# Nanobody swaps against AmmeMemoRadiSam system protein A

The target is the bacterial AmmeMemoRadiSam system protein A, or possibly one domain of it. Its site spans helices, strands and loops, mixing hydrophobic and charged side chains. Nothing here is measured: every structure and outcome is a prediction.

Target: MKTFSVSEATGRQLIALARETVTALVKGLPPPEPGSDNPELELAAGAFVTLKRKGRLRGCIGNFEATVPIGRMVRDMAEAAAFEDPRFPQVSEPELAGLHFEISILSPRFPITPDEVVVGTHGLYITRGVRRGVLLPQVPLEWGWDRLTYLDELCLKAGLPEGSWQLADTKLEAFTAQVIEE

Starting nanobody: QVQLVESGGGLVQAGGSLRLSCTASGRTLFIDAIAWFRQAPGKERDRVSAITIKDGRTWYHDSVKGRFTISRDNAKNTVYLQMNSLKPEDTAVYYCAAYEMLGGGISRTPAYWGQGTQVTVSS

Predicted starting complex, target first:
């Protein structure tokens, strides 16, 4: 099983960046820049930023594609989680003291065989031709799926027939998530 | 795979009303919210309203609050946008879009889009 992680110090820096971003924007101030002297912040990774309040989901936006450095990704996803999540009102200044921040950092994708898939550990990414689908590692736990059901549902999400994960021209990849909590 | 089909656009006089419909088909299990976006000529596509599928919470852009109402009929897999007191600045192509659930979170941009329907409000 491959793991991908930032250091504990970088994790604290990312949490601080997310909180400072939301705090600044609620107050109408420019968001902070990610630090430029930490090489871990320059690595590209997908991420999700989760806001919780009173133990309940308050916003959660992410991007699974590693298109920008993780520092910029976390800042942008913190803004989106606080102000763009269609499921919740925009975060207000009185809420700031009660917010709890969580960041999920996604590993690079790596090839995996269907037999190697571990429910609850592996997110999965499937491609066949122009069809693609992704499921995060927690999804099969939330639905009570076993490994074979997880693989079939991934195919269905991609618009592929059940069992397509067995075909030679189907590419199956996995990824893991590092969860950083405040 | 989800497909979204809009209907109900057209030409209307200022002060008038239109109702847009968006019907979702295919594998809708992972759709967390449906939104309406609009794009006027020369402008970026902006989110106008959204509704969560499970519990029906709504969101409105400030420019449409009090005039537009989003609603859902889960039995028909359909979301509606009732547009009242229309103004010429509401003229745009309106798109239905769906946010895909990704394990408690959603992607910043919608995963699925309709083809769009033109709304034109004349003075």
């Amino acid at each position: 099983m491959k793991t991908f992680s930032v250091s504990e110090a970088t994790g604290r820096q990312l949490i601080a960046l997310a909180r400072e971003t939301v705090t600044a924007l609620v107050k109408g101030l420019p968001p902070p820049e990610p630090g430029s002297d930490n090489p871990e912040l320059e690595l590209a990774a997908g991420a999700f930023v989760t806001l919780k309040r009173k133990g309940r989901l308050r916003g959660c936006i992410g991007n699974f594609e590693a298109t920008v450095p993780i520092g910029r990704m976390v800042r942008d996803m913190a803004e989106a989680a606080a102000f763009e999540d269609p499921r919740f009102p925009q975060v207000s200044e009185p809420e700031l003291a009660g917010l709890h921040f969580e960041i999920s950092i996604l590993s690079p994708r790596f090839p995996i065989t269907p037999d190697e898939v571990v429910v609850g550990t592996h997110g999965l990414y499937i491609t066949r031709g122009v069809r693609r689908g992704v499921l995060l590692p927690q999804v099969p736990l939330e639905w009570g799926w076993d490994r074979l059901t997880y693989l079939d549902e991934l195919c269905l999400k991609a618009g592929l027939p059940e069992g397509s994960w067995q075909l030679a021209d189907t590419k199956l990849e996995a990824f893991t998530a590092q969860v950083i909590e405040e | 795979q989800v497909q979204l089909v809009e209907s109900g656009g057209g030409l209307v006089q200022a002060g008038g009303s239109l109702r847009l419909s968006c019907t979702a088909s295919g594998r809708t299990l992972f759709i967390d919210a449906i939104a309406w976006f609009r794009q006027a000529p020369g402008k970026e596509r902006d989110r106008v309203s959204a509704i969560t599928i499970k519990d029906g919470r709504t969101w409105y852009h400030d420019s449409v609050k009090g005039r537009f109402t989003i609603s859902r009929d889960n039995a028909k897999n359909t979301v509606y946008l009732q547009m009242n007191s229309l103004k010429p600045e509401d003229t745009a192509v309106y798109y239905c879009a769906a946010y895909e659930m990704l394990g408690g979170g959603i992607s910043r941009t919608p995963a699925y889009w309709g083809q769009g329907t033109q709304v034109t409000v004349s003075s």

Numbering runs sequentially along each chain rather than following an antibody scheme. Every swap is in the binder and is made on the best design so far, initially the starting nanobody.

## 1. R108L

Were the binder to carry R108L in CDR3, how would it fare?

Result: Likely far worse than the start. R108 packs against target I61 and A80 and forms a salt bridge with E84. Leucine keeps I61 and the backbone hydrogen bond to target G62, and trades A80 for M77, but cannot pair with E84. This acidic spot appears to need a positive charge.

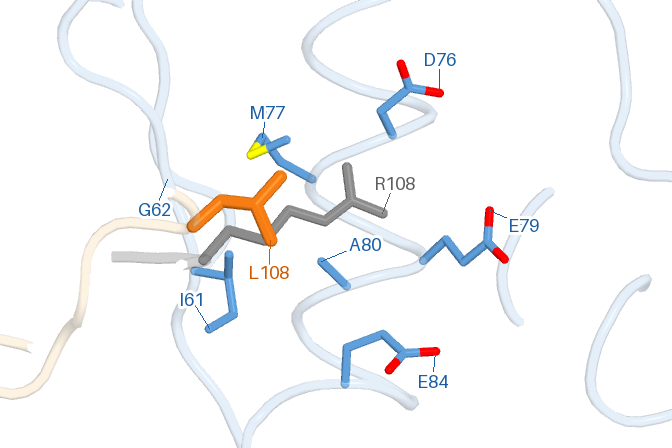
R108L near target I61, M77, A80 and E84, with the old side chain gray, the new one orange and target residues blue. Only one of the repeated predictions is pictured each time, with dashes for its possible hydrogen bonds; a bond that most other predictions lack is treated as absent in the text.

## 2. L29V, F30V, G103L

Assume L29V and F30V in CDR1 and G103L in CDR3 are introduced. Is binding predicted to drop?

Result: Yes, sharply, and no reliable pose emerges. Beforehand, L29 rests on target W143, F30 lies against L135, W145 and K157, and the G103 backbone hydrogen-bonds to Q138. Valines may fall short of the tryptophans, or leucine may crowd the loop; the effects cannot be separated.

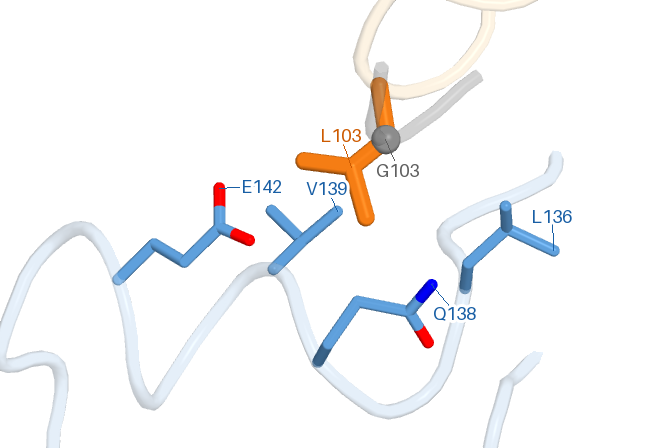
G103L near target L136, Q138, V139 and E142.

## 3. I106D

If I106D is made in CDR3, would you expect a stronger or weaker binder?

Result: Weaker, by prediction. I106 packs against target I61, P86 and R87, with backbone hydrogen bonds to C60 and G62. Aspartate holds no steady contact, probably because this largely nonpolar niche suits a charge poorly. The pose shifts, and binder R47 and R57 lose their hydrogen bonds to the target backbone at E84 and R87.

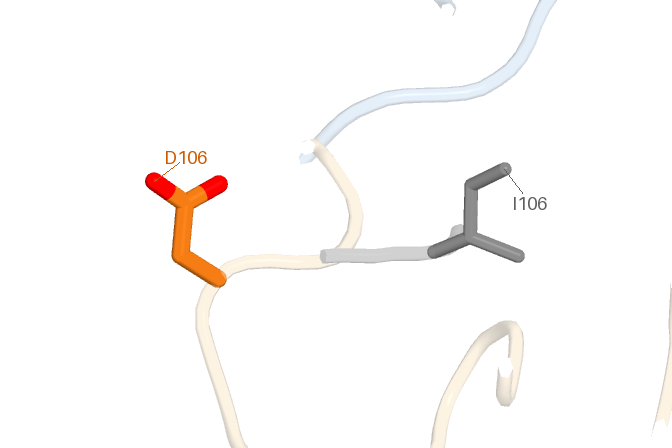
I106D, with the old binder laid onto the new pose and no target residue close enough to draw.

## 4. F30Y, G103L, G104M

How would a design with F30Y in CDR1 and G103L and G104M in CDR3 fare?

Result: Likely far worse, with no trustworthy pose. Tyrosine adds a hydroxyl to the ring lying against target L135 and W145, while bulky residues replace glycines whose backbones bond to target Q138 and R87. Design 2 shares G103L, which suggests this turn needs glycine's small size, though that swap is never tested alone.

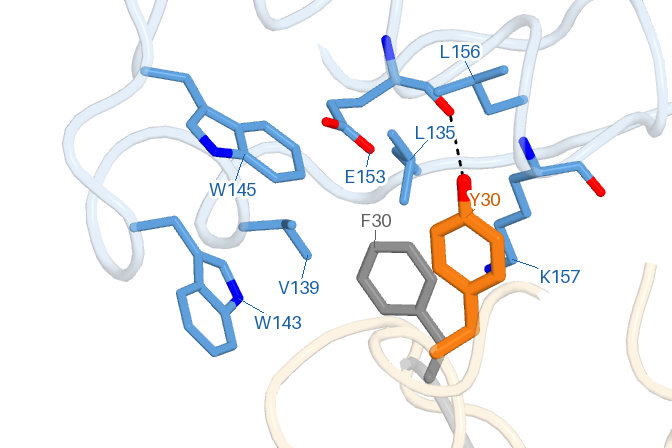
F30Y near target L135, W143, W145 and K157.

## 5. R57T, Y99F, E100W

With R57T in CDR2 and Y99F and E100W in CDR3, is binding predicted to drop?

Result: Yes, steeply. T57 still touches target F88, but hydrogen-bonds to target R56 instead of the R87 backbone. F99 keeps the packing on target P86. W100 lies against target K157 without glutamate's salt bridge. The lost polar links may outweigh some new packing elsewhere, but no single swap can be blamed.

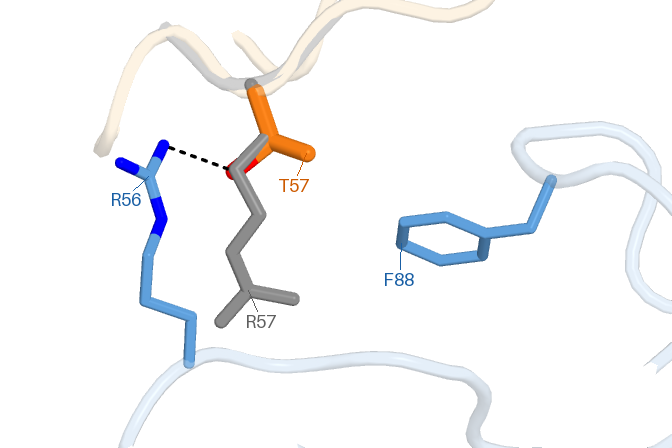
R57T near target R56 and F88, with the old binder laid onto the new pose.

## 6. L29R

Would L29R in CDR1 give a stronger or weaker binder?

Result: Stronger, as modelled, and this becomes the best design so far. Like leucine, arginine packs against target W143, and it adds a salt bridge to E153. Its long stem and charged tip seem to suit an aromatic ring beside an acid. Binder M101 also gains contact with W143.

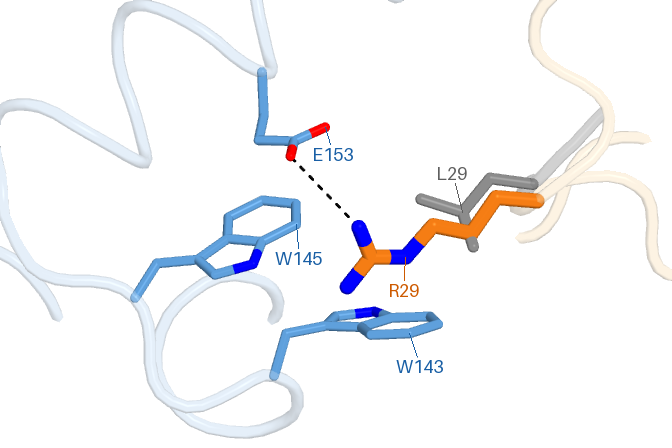
L29R near target W143, W145 and E153.

## 7. R29K, G105L, I106D

Were the binder to carry R29K in CDR1 with G105L and I106D in CDR3, how would it fare?

Result: Likely worse than design 6. K29 keeps both target W143 and E153. G105 only grazes the target, whereas L105 reaches target Y125 and R132. D106 again loses isoleucine's contacts, and the pose shifts with many of the changes seen in design 3, making aspartate the probable cause.

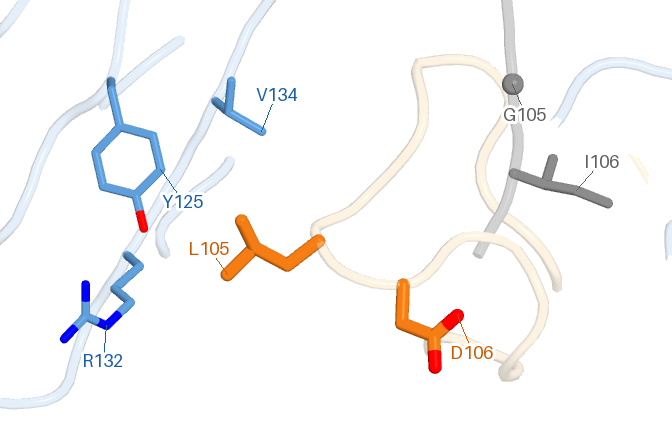
I106D and G105L near target Y125, R132 and V134, with the old binder laid onto the new pose.

## 8. L102F, I106A, S107P

Assume L102F, I106A and S107P are introduced in CDR3. Is binding predicted to drop?

Result: Yes, greatly, leaving no dependable pose. Beforehand, L102 sits against target F48, F64 and L136, I106 fills its niche, and S107 brushes target I61 and G62. Alanine could leave a cavity and proline could distort the neighbouring backbone bonds, but no swap is isolated here.

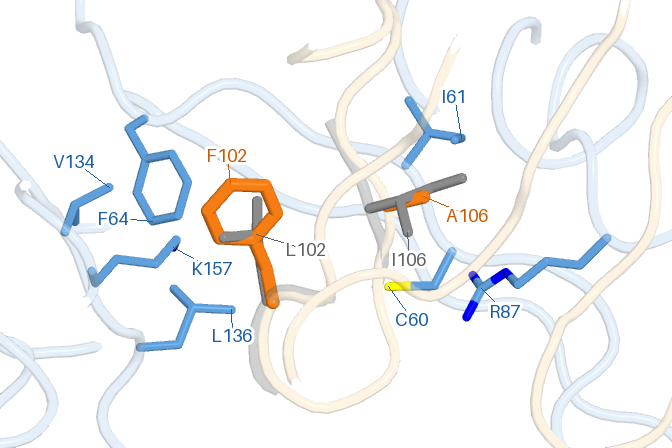
I106A and L102F near target C60, I61, F64, R87 and L136.

## 9. I106L

If I106L is made in CDR3, would you expect a stronger or weaker binder?

Result: Weaker than design 6, by prediction. Leucine keeps the backbone bonds to target C60 and G62 and the packing on I61, P86 and R87, so the contacts do not explain the drop.

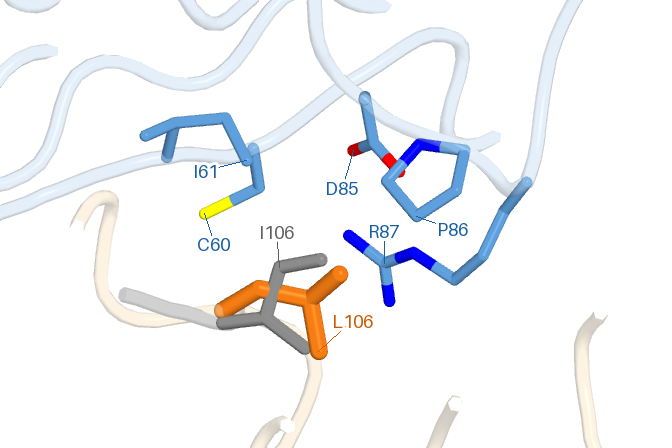
I106L near target C60, I61, P86 and R87.

## 10. F30M

How would a design with F30M in CDR1 fare?

Result: Likely far worse than design 6. There, F30 packs against target W145. Methionine finds no lasting contact, and binder R29 loses target W143 too. A rigid, flat ring may hold this loop on the tryptophans as a flexible chain cannot.

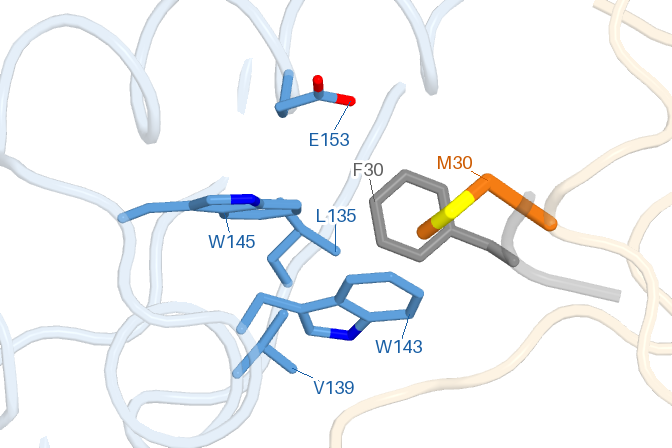
F30M near target L135, W143 and W145.

## 11. L102F

With L102F alone in CDR3, is binding predicted to drop?

Result: No, it is predicted to rise, making this the best design so far. Phenylalanine keeps leucine's contacts with target F48, F64 and L136 and adds V134 and K157. The ring probably fills this hydrophobic pocket better, although binder M101 leaves target W143 and G103 loses its bond to Q138. Design 8's drop therefore probably involves its other swaps.

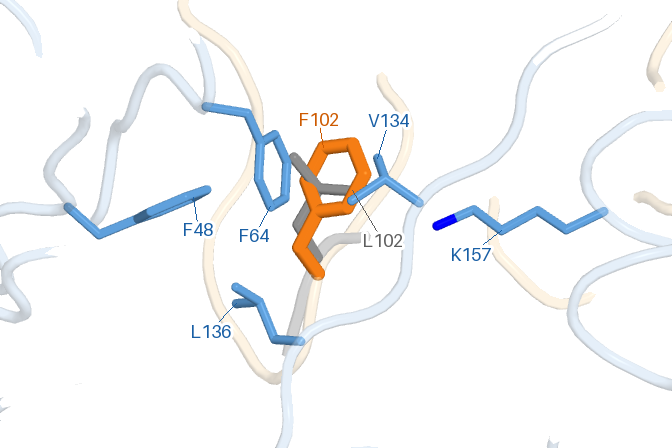
L102F near target F48, F64, V134, L136 and K157.

## 12. Y99I

Would Y99I in CDR3 give a stronger or weaker binder?

Result: Much weaker than design 11, as modelled. Tyrosine lies against target P86, a favorable ring-on-proline pairing that isoleucine does not maintain. Binder R47 also loses its bond to target E84, and F102 trades target F48 and V134 for V139, suggesting that the ring helps position the loop.

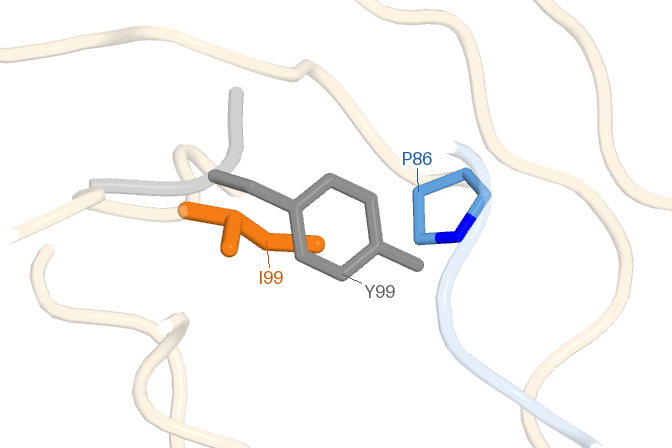
Y99I near target P86.

## 13. A33V, M101D, I106L

Were the binder to carry A33V in CDR1 with M101D and I106L in CDR3, how would it fare?

Result: Likely better than design 11, and it becomes the best design so far. Valine packs against target P86 and R87, which alanine only skims. D101, like methionine, hardly meets target K157. L106 keeps its backbone bonds and packs on target P86 and R87, but not I61. Binder G103 regains target Q138, R108 adds a salt bridge to E79, and R57 leaves F88. Valine's packing may help, especially as I106L alone was predicted to hurt, but the credit cannot be divided.

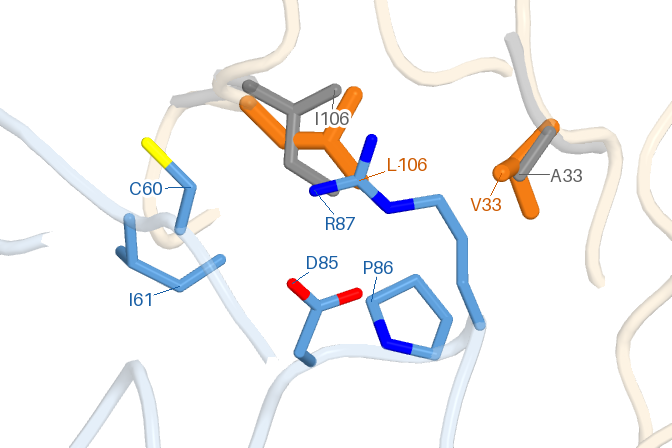
I106L and A33V near target C60, I61, P86 and R87.

## 14. S107I

Assume S107I is introduced in CDR3. Is binding predicted to drop?

Result: No, it is predicted to stay about level, and design 13 is kept. Serine is only lightly in touch with target I61 and G62. Isoleucine reaches target F64, but binder R108 loses its salt bridge to E79, so gain and loss may cancel.

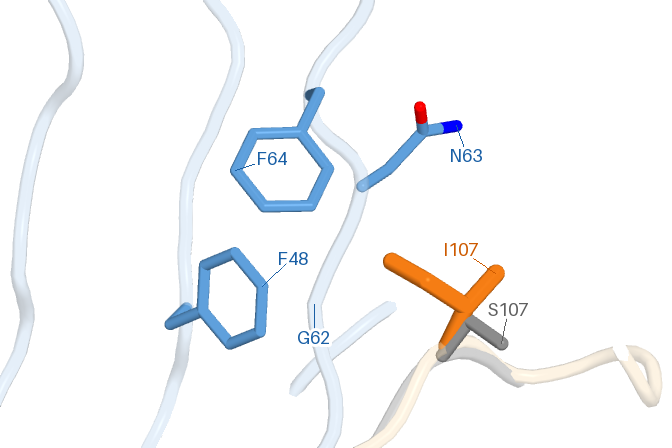
S107I near target F48, G62, N63 and F64.

## 15. R29L

If R29L is made in CDR1, would you expect a stronger or weaker binder?

Result: Neither; the prediction is comparable to design 13, which stays. Leucine keeps target W143 but loses the E153 salt bridge, while binder R57 regains target F88. Given design 6, arginine's advantage seems to depend on the rest of the interface.

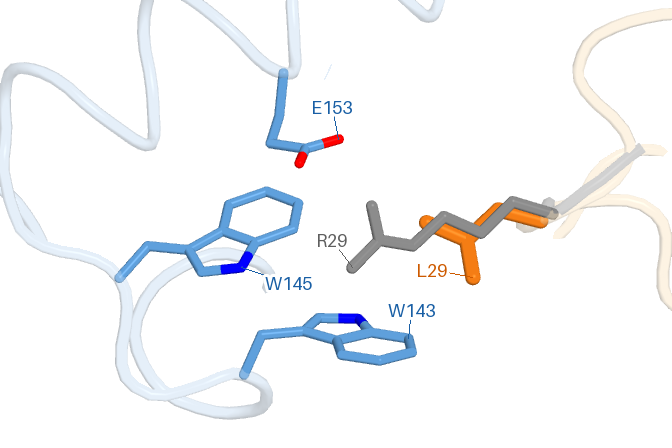
R29L near target W143, W145 and E153.

## What this target wants

The overall best is design 13, carrying L29R, A33V, M101D, L102F and I106L. It is predicted to bind far better than the start, with a confidently modelled interface.

Final nanobody: QVQLVESGGGLVQAGGSLRLSCTASGRTRFIDVIAWFRQAPGKERDRVSAITIKDGRTWYHDSVKGRFTISRDNAKNTVYLQMNSLKPEDTAVYYCAAYEDFGGGLSRTPAYWGQGTQVTVSS

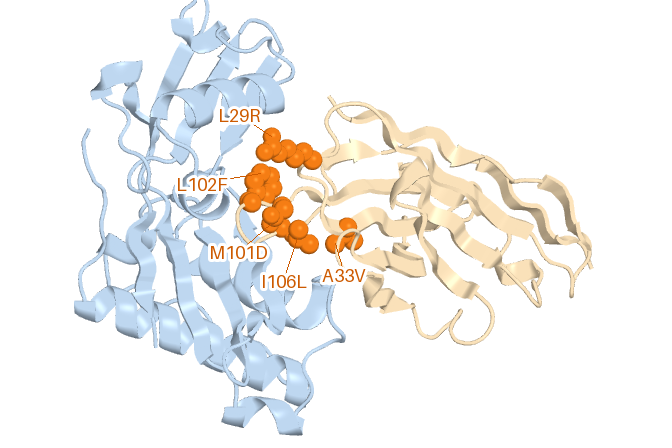
The whole final complex, with the target pale blue, the binder pale orange and side chains that differ from the start as orange spheres.

The predictions favor aromatic rings at three binder positions: F30 against target W145, Y99 against P86, and F102 in the pocket of F48, F64, V134 and L136. They favor an aliphatic residue at binder 106, its backbone bonded to target C60 and G62, with leucine doing well only alongside V33 and D101. Target P86 and R87 form a hub, also held by binder D32, V33, R47, T52 and R57.

Positive charge is favored at binder 108, facing target E84 and E79. Position 29 is more forgiving, with arginine or leucine covering target W143, and 107 accepts serine or isoleucine.

The predictions argue against aspartate at binder 106, leucine at 108, and giving up the rings at 30 or 99. They also favor keeping G103, G104, R57 and E100, though that evidence comes only from combined swaps.